The target was the head-to-tail stopper from unclassified Caudoviricetes.

Target sequence: MLTSTTTRERIELVPGVPQLDSYGEPTTSHIFDPSRASRITRAKLARPSSSLREVEGFTLADNEAVLIVLRRFRPEGPYRIRADGVIWEPVSDPIVRQSLASGILTAVKLQTTPARPA

Starting nanobody, numbered sequentially along the chain: DVQLQASGGGSVQAGGSLRLSCVASQNLDSFYYLGWYRQVPGSQRERVALIDDDKTYYAGSVEGRFTISRDNAKNSIYLQMNNLKPEDSAVYYCRAIGSKSYWGQGTQVTVSS

Folding the sequences together gives this model.
């Protein structure tokens, strides 16, 4: 059983909308449009503590976290994660794990840096 | 996988009209941009018209003469082309841009003077 507070945590996928050039061709630049955000169900955000720096095989700095989703989770294209009023950037590929006891989960290392207020 | 089926091309005299249609295999709201492009042999494919939610964009050469529209219930995109000119002759392609870009097979428009 996931002991996460998923019913109380609002974790959202903010998709990257490709910007188009003057010829109407998609570029590598993306705008992350909050109006297109959608809730990620069965998800939790795991942050490091003073006594626990390793989560799901990632060693986490203070500006890092792990998104854990209790299913396969592989967004197509660039995205951001909005949680607790903070925008997180994924800095790892999704890692899908499979166990008999807990079923499938996906872990993604997230980071928030220069955009985070001091 | 997304499929787009374009139709409605043909031959017409200058000053005439044609309406192109494009049917998508899935709901249009799953895309960020929908549009029509055209290509003459030996040239780059150019954007003719694009729709982004409620906002439309047109190439300067077609503005005022062409109108892009969508019908979400029919998963369809349209291009109404009025006052056609010989320089509008091309293969017209519909396109849907989401996380990936998808193209229709094209439909020939030929405008005789």
């Amino acid at each position: 059983m996931l002991t996460s507070t998923t019913t109380r945590e609002r974790i959202e996928l903010v998709p990257g909308v490709p910007q188009l050039d003057s010829y109407g061709e998609p570029t590598t630049s993306h705008i992350f449009d909050p109006s297109r955000a959608s809730r990620i169900t069965r998800a939790k955000l795991a942050r490091p503590s003073s006594s626990l720096r390793e989560v799901e095989g990632f060693t986490l700095a203070d500006n890092e976290a792990v998104l854990i989703v209790l299913r396969r989770f592989r967004p197509e294209g660039p995205y951001r994660i909005r949680a607790d009023g903070v925008i997180w950037e994924p800095v790892s590929d999704p890692i899908v794990r499979q166990s008999l006891a807990s079923g499938i989960l996906t872990a993604v290392k997230l980071q928030t840096t220069p955009a985070r207020p001091a | 996988d997304v499929q787009l089926q374009a139709s409605g091309g043909g031959s017409v005299q200058a000053g005439g009209s044609l309406r192109l249609s494009c049917v998508a295999s899935q709901n249009l709201d799953s895309f960020y941009y929908l549009g029509w492009y055209r290509q003459v042999p030996g040239s780059q494919r150019e954007r003719v018209a694009l729709i982004d939610d409620d906002k439309t964009y047109y190439a300067g050469s077609v503005e005022g003469r062409f109108t892009i529209s969508r019908d979400n219930a029919k998963n369809s995109i349209y291009l109404q082309m009025n006052n056609l000119k010989p320089e509008d002759s091309a293969v017209y392609y519909c396109r849907a841009i989401g996380s990936k870009s998808y193209w229709g097979q094209g439909t020939q428009v030929t405008v005789s003077s």

Every structure and binding outcome below was computed, and none was measured.

The first design made p.Asp53Gly/p.Gly98Ser in the starting nanobody. Asp53, in CDR2, had formed a salt bridge with target Arg36, and Gly98, in CDR3, had grazed target Pro18. Upon these changes, the complex was predicted to form more readily, and this design became the reference, the best so far and the basis for further changes. Gly53 and Ser98 only brushed those same partners, while binder Leu50 settled against target Leu20. The salt bridge was apparently dispensable, but neither change could be credited alone.

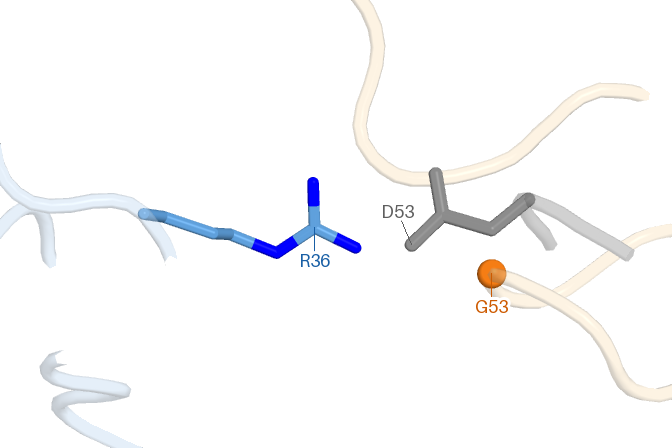
Close-up of p.Asp53Gly with target Arg36, showing the old side chain in gray, the new in orange and target residues in blue. Throughout, dashed lines are the polar contacts of just the one model drawn; the discussion ignores those that don't recur across predictions.

The change p.Tyr32Phe removed the hydroxyl from a CDR1 ring that had rested on target Pro15, Val17, Pro18 and Arg36. The resulting binder was predicted to outbind the reference and replaced it. Phe32 kept those contacts, reached target Gly16 and hydrogen-bonded through its backbone to Arg36. A plain aromatic ring probably sat better on this largely nonpolar patch.

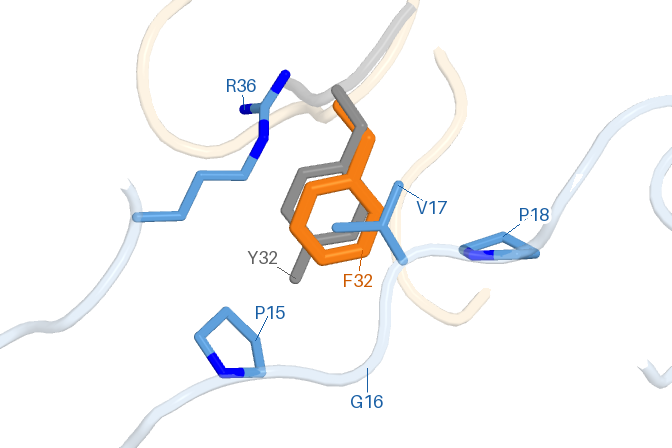
Close-up of p.Tyr32Phe with target Pro15, Gly16, Val17, Pro18 and Arg36.

In p.Phe32Tyr/p.Tyr57Asn/p.Lys100Ser, the hydroxyl returned to that ring. Binder Tyr57 (CDR2) had made no steady contact, and Lys100 (CDR3) had skimmed target Glu76. In terms of predicted binding, this was neither a gain nor a loss, and the reference stood. Tyr32 lacked the Gly16 contact and the backbone hydrogen bond, binder Arg47 left target Gly24, and Asn57 and Ser100 added no contacts. The contacts did not explain why these losses went unpenalized.

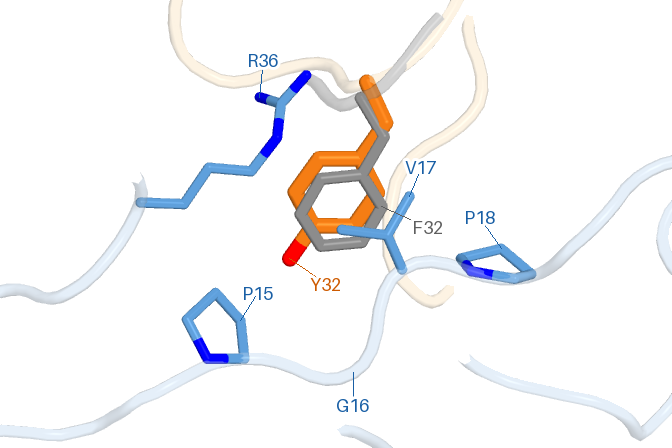
Close-up of p.Phe32Tyr with target Pro15 to Pro18 and Arg36.

The design p.Phe32Met/p.Ser98Arg replaced the ring lying across target Pro15 to Pro18 and Arg36, and the serine at the edge of Pro18. Were it adopted, the target was expected to be held far more weakly, so it was set aside. No reliable complex was modelled. Flexible methionine may have been a poor substitute for a flat ring, or arginine too bulky.

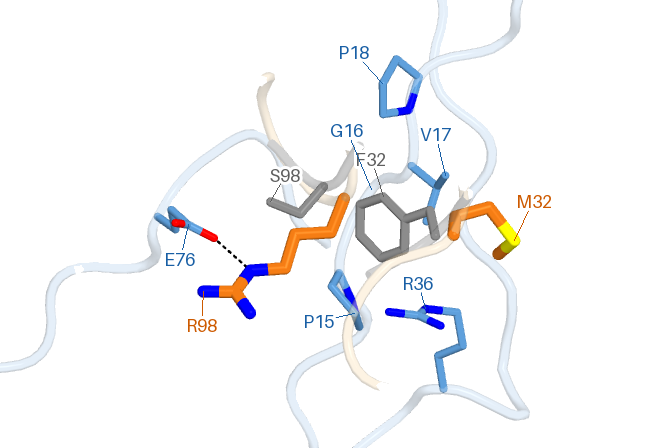
Close-up of p.Phe32Met/p.Ser98Arg with target Pro15 to Pro18, Arg36 and Glu76.

With p.Leu50Phe/p.Arg95Lys, the binder exchanged the CDR2 leucine touching target Leu20 and the CDR3 arginine that bonded to the target's Gly24 backbone and Glu25 side chain. This variant was predicted to bind far less tightly than the reference and was dropped. Its placement was uncertain. Lysine kept the charge but lacked the branched head that can serve two partners, although crowding by phenylalanine was also possible.

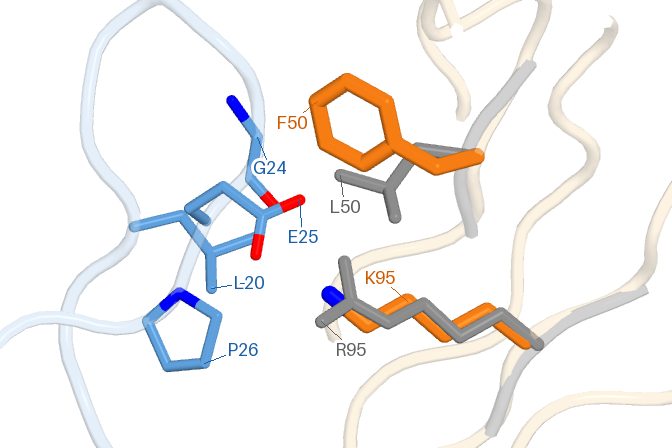
Close-up of p.Leu50Phe/p.Arg95Lys laid onto the earlier pose, with target Leu20, Gly24, Glu25 and Pro26.

The design p.Phe32Trp/p.Asp52Leu/p.Ser99Ile altered all three CDRs. Phe32 had covered the target's Pro15 to Pro18 patch and Arg36, Asp52 had brushed Arg36, and Ser99 had hydrogen-bonded to target Glu76. When introduced, these changes greatly impaired predicted binding and were not kept. Trp32 retained only Val17 and Pro18, Leu52 grazed Val17, and Ile99 touched Glu76 without a hydrogen bond. Binder Tyr33 also stopped resting on Pro18. Both a poor fit of the larger ring and the lost polar contacts may have contributed.

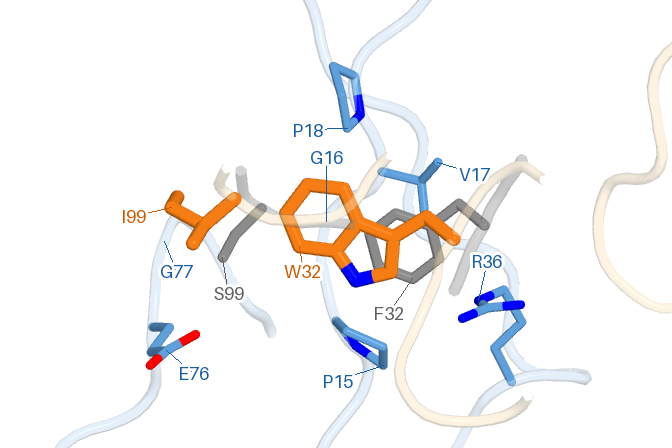
Close-up of p.Phe32Trp/p.Ser99Ile with target Pro15 to Pro18, Arg36, Glu76 and Gly77.

In p.Phe32Tyr/p.Gly53Asp/p.Lys55Gly, the ring on the target's proline patch was changed along with two CDR2 residues: Gly53, which had skimmed target Arg36, and Lys55, which had no steady partner. The complex was then predicted to form less readily, and the reference was retained. Tyr32 lost Pro15, Gly16 and the backbone hydrogen bond, and Gly55 made no steady contact. Binder Ile97 gained target Pro26, while binder Tyr33 lost its packing against Pro18. Asp53 recovered its salt bridge to Arg36 but lay near target Asp33, where repulsion may have offset the benefit.

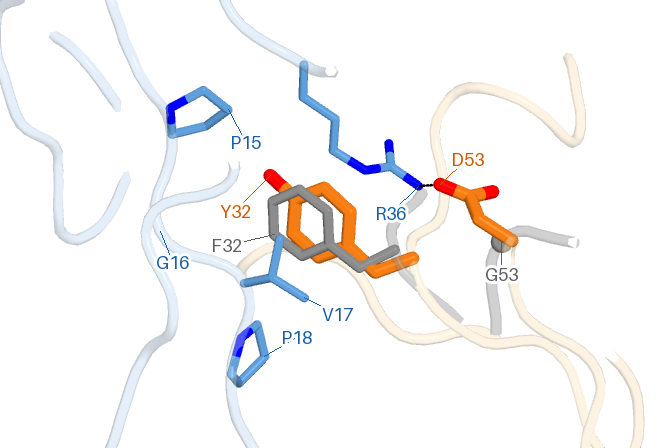
Close-up of p.Phe32Tyr/p.Gly53Asp with target Pro15 to Pro18 and Arg36.

The changes p.Gly53Pro/p.Ile97Leu affected two lightly engaged residues. Gly53 had bordered target Arg36, and Ile97 (CDR3) had grazed target Pro18, Leu20, Gly24 and Pro26. This binder was predicted to underperform the reference by a wide margin and was discarded. No trustworthy pose emerged. Proline may have distorted the CDR2 turn, or leucine's different branching may have fitted poorly.

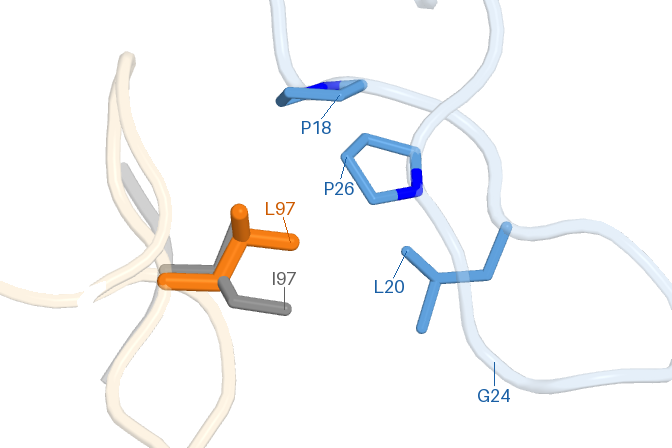
Close-up of p.Ile97Leu with target Pro18, Leu20, Gly24 and Pro26.

The design p.Phe32Tyr/p.Leu34Thr/p.Gly53Asp again changed the ring on the proline patch and the glycine beside target Arg36, now with CDR1 Leu34, which had no steady target contact. For predicted binding this was a step backward, and it was not carried forward. Tyr32 held only Val17 and Pro18, and Thr34 remained uninvolved. Asp53 paired with Arg36 and binder Ile97 met target Pro26. However, binder Tyr33 and Leu50 lost their packing against Pro18 and Leu20, respectively, and Arg95 lost its bond to Gly24. The salt bridge seemingly could not compensate for this wider loosening.

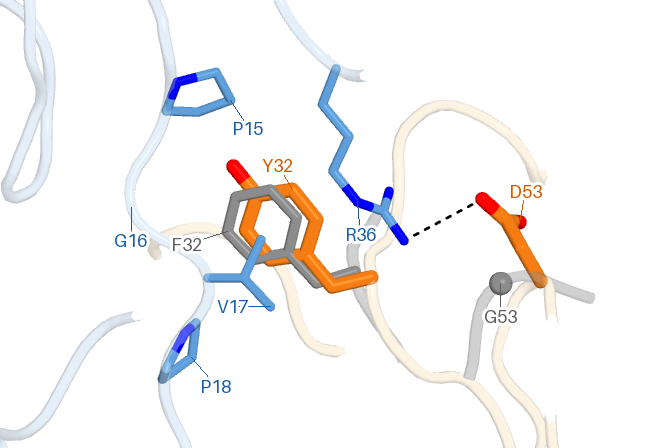
Close-up of p.Phe32Tyr/p.Gly53Asp with target Pro15 to Pro18 and Arg36.

In p.Tyr33Trp/p.Asp52Glu/p.Ser99Tyr, three side chains grew. Tyr33 (CDR1) had lain against target Val17, Pro18 and Leu20 and hydrogen-bonded to the Pro18 backbone. Asp52 had only just reached target Arg36, and Ser99 had bonded to target Glu76. With these changes adopted, the target was expected to be held more tightly, and the design became the reference.

Trp33 kept the hydrogen bond and the Leu20 contact. Glu52, one carbon longer than aspartate, lay against Val17 and formed a salt bridge with Arg36. Tyr99 gave up serine's hydrogen bond but covered Glu76 and Gly77. Elsewhere, binder Arg47 bonded to the target's Ser22 backbone, Ile97 gained Pro26, and Leu50 left Leu20. Longer reach and broader aromatic surfaces plausibly helped, though no change was isolated.

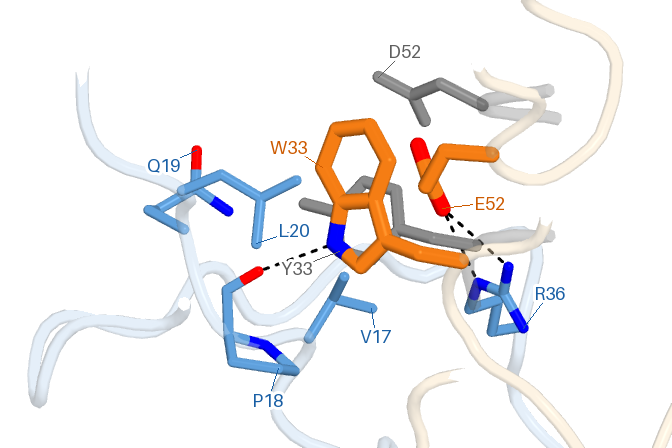
Close-up of p.Tyr33Trp/p.Asp52Glu with target Val17, Pro18, Gln19, Leu20 and Arg36.

The single change p.Phe32Leu replaced the ring that now touched target Pro15, Val17, Pro18 and Arg36. The variant was predicted to bind far less tightly than the reference, and Phe32 stayed. No dependable pose was found. Because leucine is also nonpolar, the result suggested that the ring's size and flat shape mattered beyond hydrophobicity.

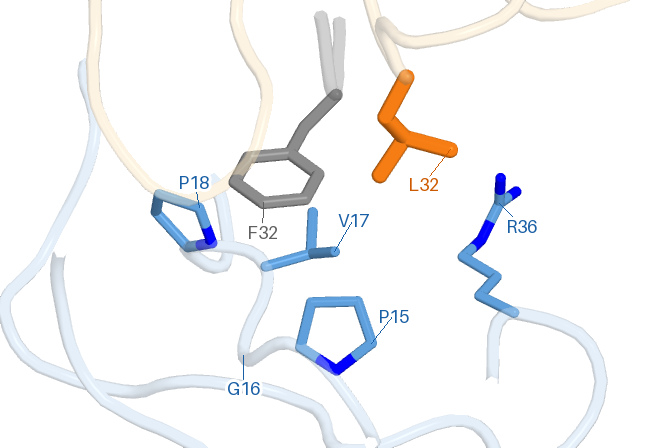
Close-up of p.Phe32Leu with target Pro15 to Pro18 and Arg36.

The change p.Tyr99Asp put an acid in place of the CDR3 ring covering target Glu76 and Gly77. When introduced, it severely impaired predicted binding and was rejected. The binder could not be placed with confidence. Aspartate probably both gave up the ring's surface and brought a negative charge toward Glu76.

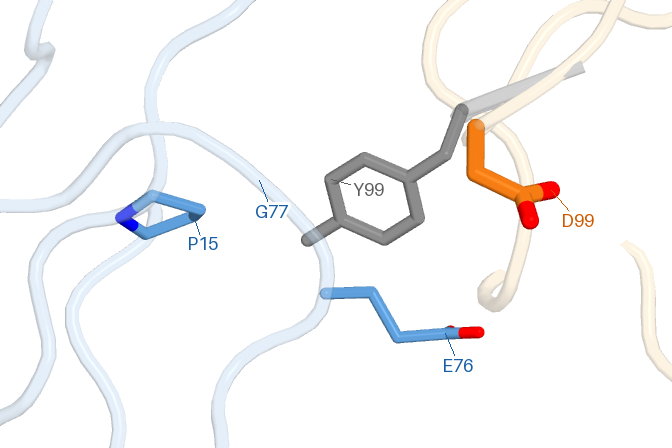
Close-up of p.Tyr99Asp laid onto the earlier pose, with target Pro15, Glu76 and Gly77.

The change p.Phe32Pro removed the ring from the target's proline patch, at a position whose backbone had bonded to target Arg36. Upon this change, the complex was predicted to form far less readily, and the reference stood. The modelled arrangement was unreliable. Proline offers little surface, constrains the backbone and lacks an amide hydrogen, any of which could have disrupted this site.

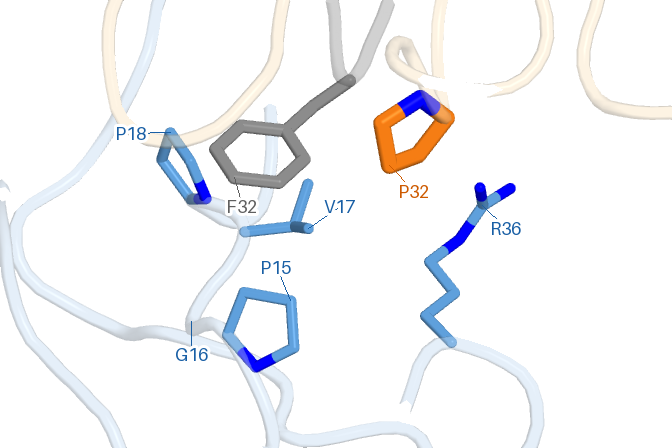
Close-up of p.Phe32Pro with target Pro15 to Pro18 and Arg36.

In p.Gly53Leu/p.Ser98Gln/p.Tyr99Asn, Gly53 and Ser98 had lightly touched target Arg36 and Pro18, respectively, while Tyr99 had covered Glu76 and Gly77. This binder was predicted to fall far short of the reference and was not kept. No credible complex resulted. Asparagine is uncharged, so loss of the ring may have sufficed, but added bulk at binder positions 53 and 98 could not be excluded.

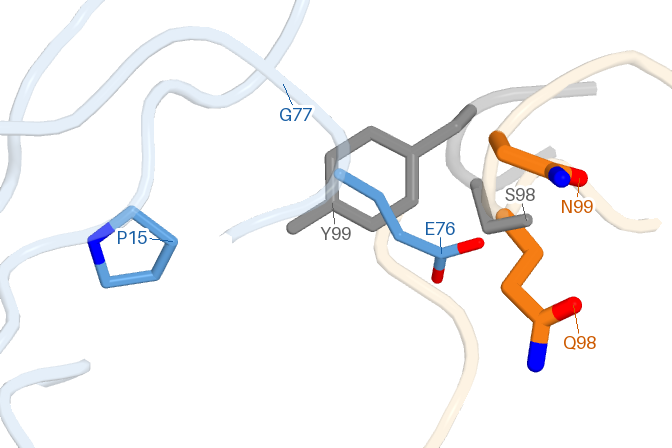
Close-up of p.Ser98Gln/p.Tyr99Asn laid onto the earlier pose, with target Pro15, Glu76 and Gly77.

The design p.Ile97Val/p.Tyr99Met shortened the CDR3 residue resting on target Pro26 and replaced the ring over Glu76 and Gly77. In terms of predicted binding, it was a large step backward and was dropped. Its pose remained uncertain. Both changes may have thinned the packing on the target's loops.

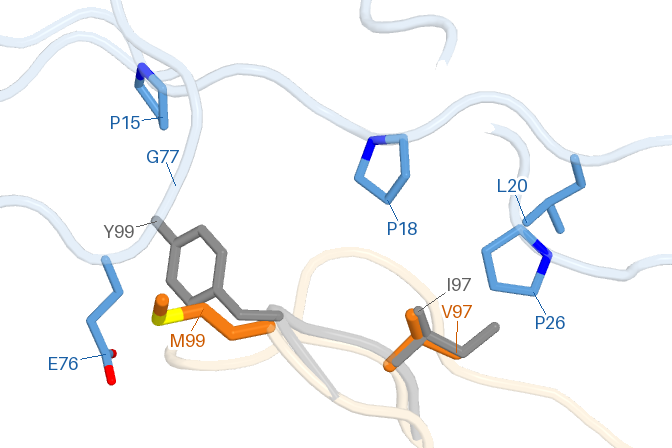
Close-up of p.Ile97Val/p.Tyr99Met laid onto the earlier pose, with target Pro15, Pro18, Leu20, Pro26, Glu76 and Gly77.

The change p.Phe32Tyr was then made alone, on the ring touching target Pro15, Val17, Pro18 and Arg36. Were it adopted, the target was expected to be held more weakly, so the reference was unchanged. Tyr32 kept the first three contacts but lost Arg36, including the backbone hydrogen bond. Binder Arg47 also lost target Ser22, and Tyr99 lost Gly77. The hydroxyl probably shifted the binder's seating, a moderate cost that accompanying changes may have masked in the earlier tie.

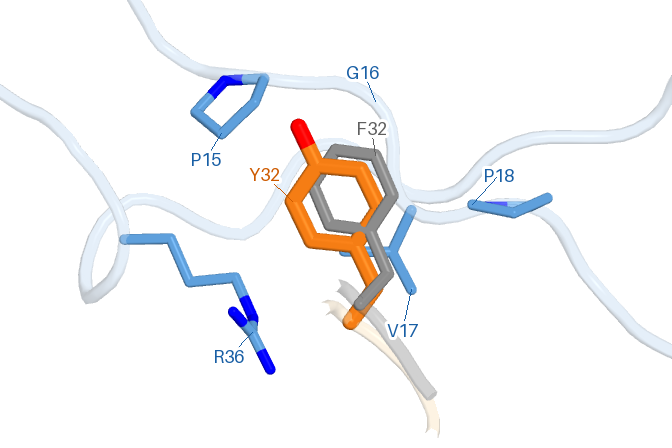
Close-up of p.Phe32Tyr with target Pro15 to Pro18 and Arg36.

With p.Trp33Ile/p.Tyr99Leu, two aromatic residues became aliphatic. Trp33 had bonded to the target's Pro18 backbone and touched Leu20, and Tyr99 had covered Glu76 and Gly77. The variant was predicted to bind far less tightly than the reference and was set aside. No convincing pose was obtained. The isoleucine side chain cannot donate a hydrogen bond, and both replacements offered less surface, so either could have been responsible.

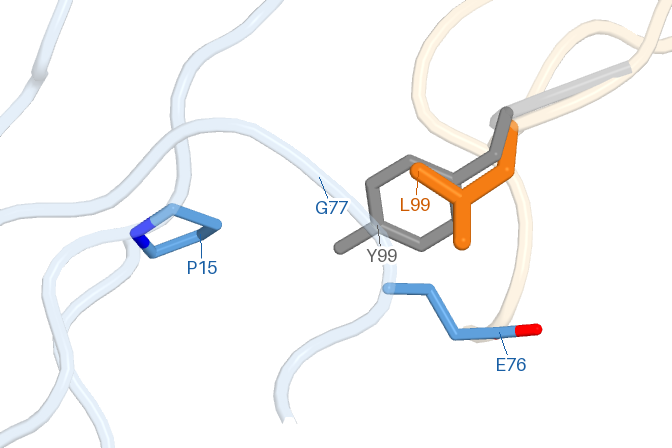
Close-up of p.Tyr99Leu laid onto the earlier pose, with target Pro15, Glu76 and Gly77.

The design p.Phe31Tyr/p.Phe32Leu/p.Gly53Thr changed the ring on the proline patch along with Phe31 (CDR1) and Gly53, both of which had grazed target Arg36. When introduced, these changes greatly impaired predicted binding and were not retained. The complex could not be modelled reliably. Leu32 alone had already produced a large loss, so little could be inferred about the other two.

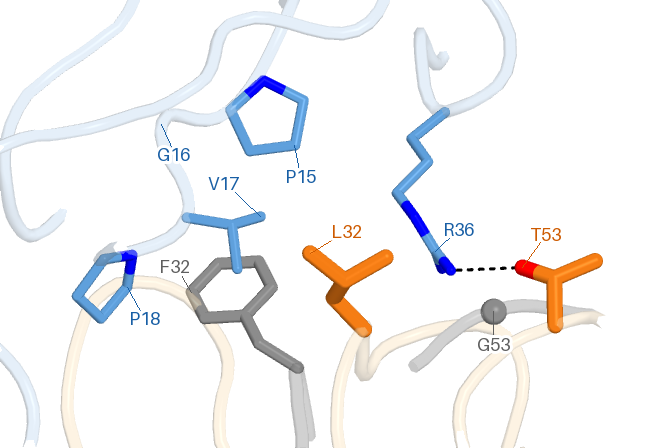
Close-up of p.Phe32Leu/p.Gly53Thr with target Pro15 to Pro18 and Arg36.

The best design overall carried p.Tyr32Phe/p.Tyr33Trp/p.Asp52Glu/p.Asp53Gly/p.Gly98Ser/p.Ser99Tyr. It was predicted to bind far better than the starting nanobody, with moderate confidence in its interface.

Final sequence: DVQLQASGGGSVQAGGSLRLSCVASQNLDSFFWLGWYRQVPGSQRERVALIEGDKTYYAGSVEGRFTISRDNAKNSIYLQMNNLKPEDSAVYYCRAISYKSYWGQGTQVTVSS

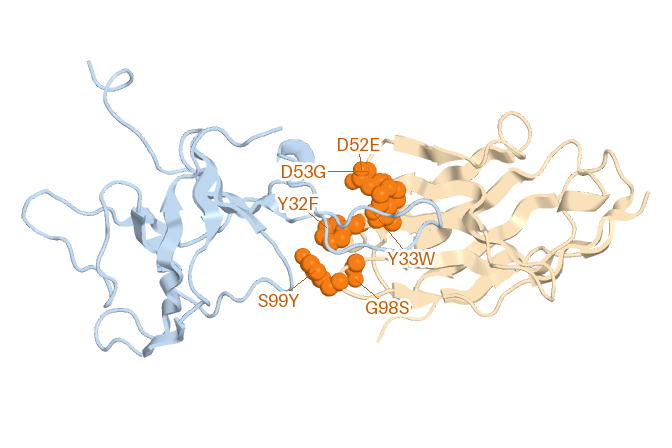
The whole final complex, with the target in pale blue, the binder in pale orange and side chains that differ from the start as orange spheres.

Against this target, the predictions favored aromatic packing on exposed loops, supported by hydrogen bonds to the target's backbone. The clearest preference was for binder Phe32, on target Pro15, Val17, Pro18 and Arg36. Binder Tyr99 suited target Glu76 and Gly77. Trp33, bonded to target Pro18, and Glu52, long enough to pair with target Arg36, were favored as part of a group, as were the small Gly53 and Ser98.

Along the target's Ser22 to Pro26 loop, the favored model used binder Arg95 to hold both the Gly24 backbone and Glu25, and nonpolar Ile97 to cover Pro26. Framework Tyr37, Gln44 and Arg47 met target Gly24, Tyr23 and Ser22, respectively, but were never varied.

The predictions disfavored leucine, proline and, less strongly, tyrosine at binder position 32, and aspartate at position 99 beside target Glu76. With less certainty, because the changes came in groups, they also disfavored other replacements of Phe32 or Tyr99, an aliphatic residue at 33, larger residues at 53, and even conservative substitutions at 95 and 97.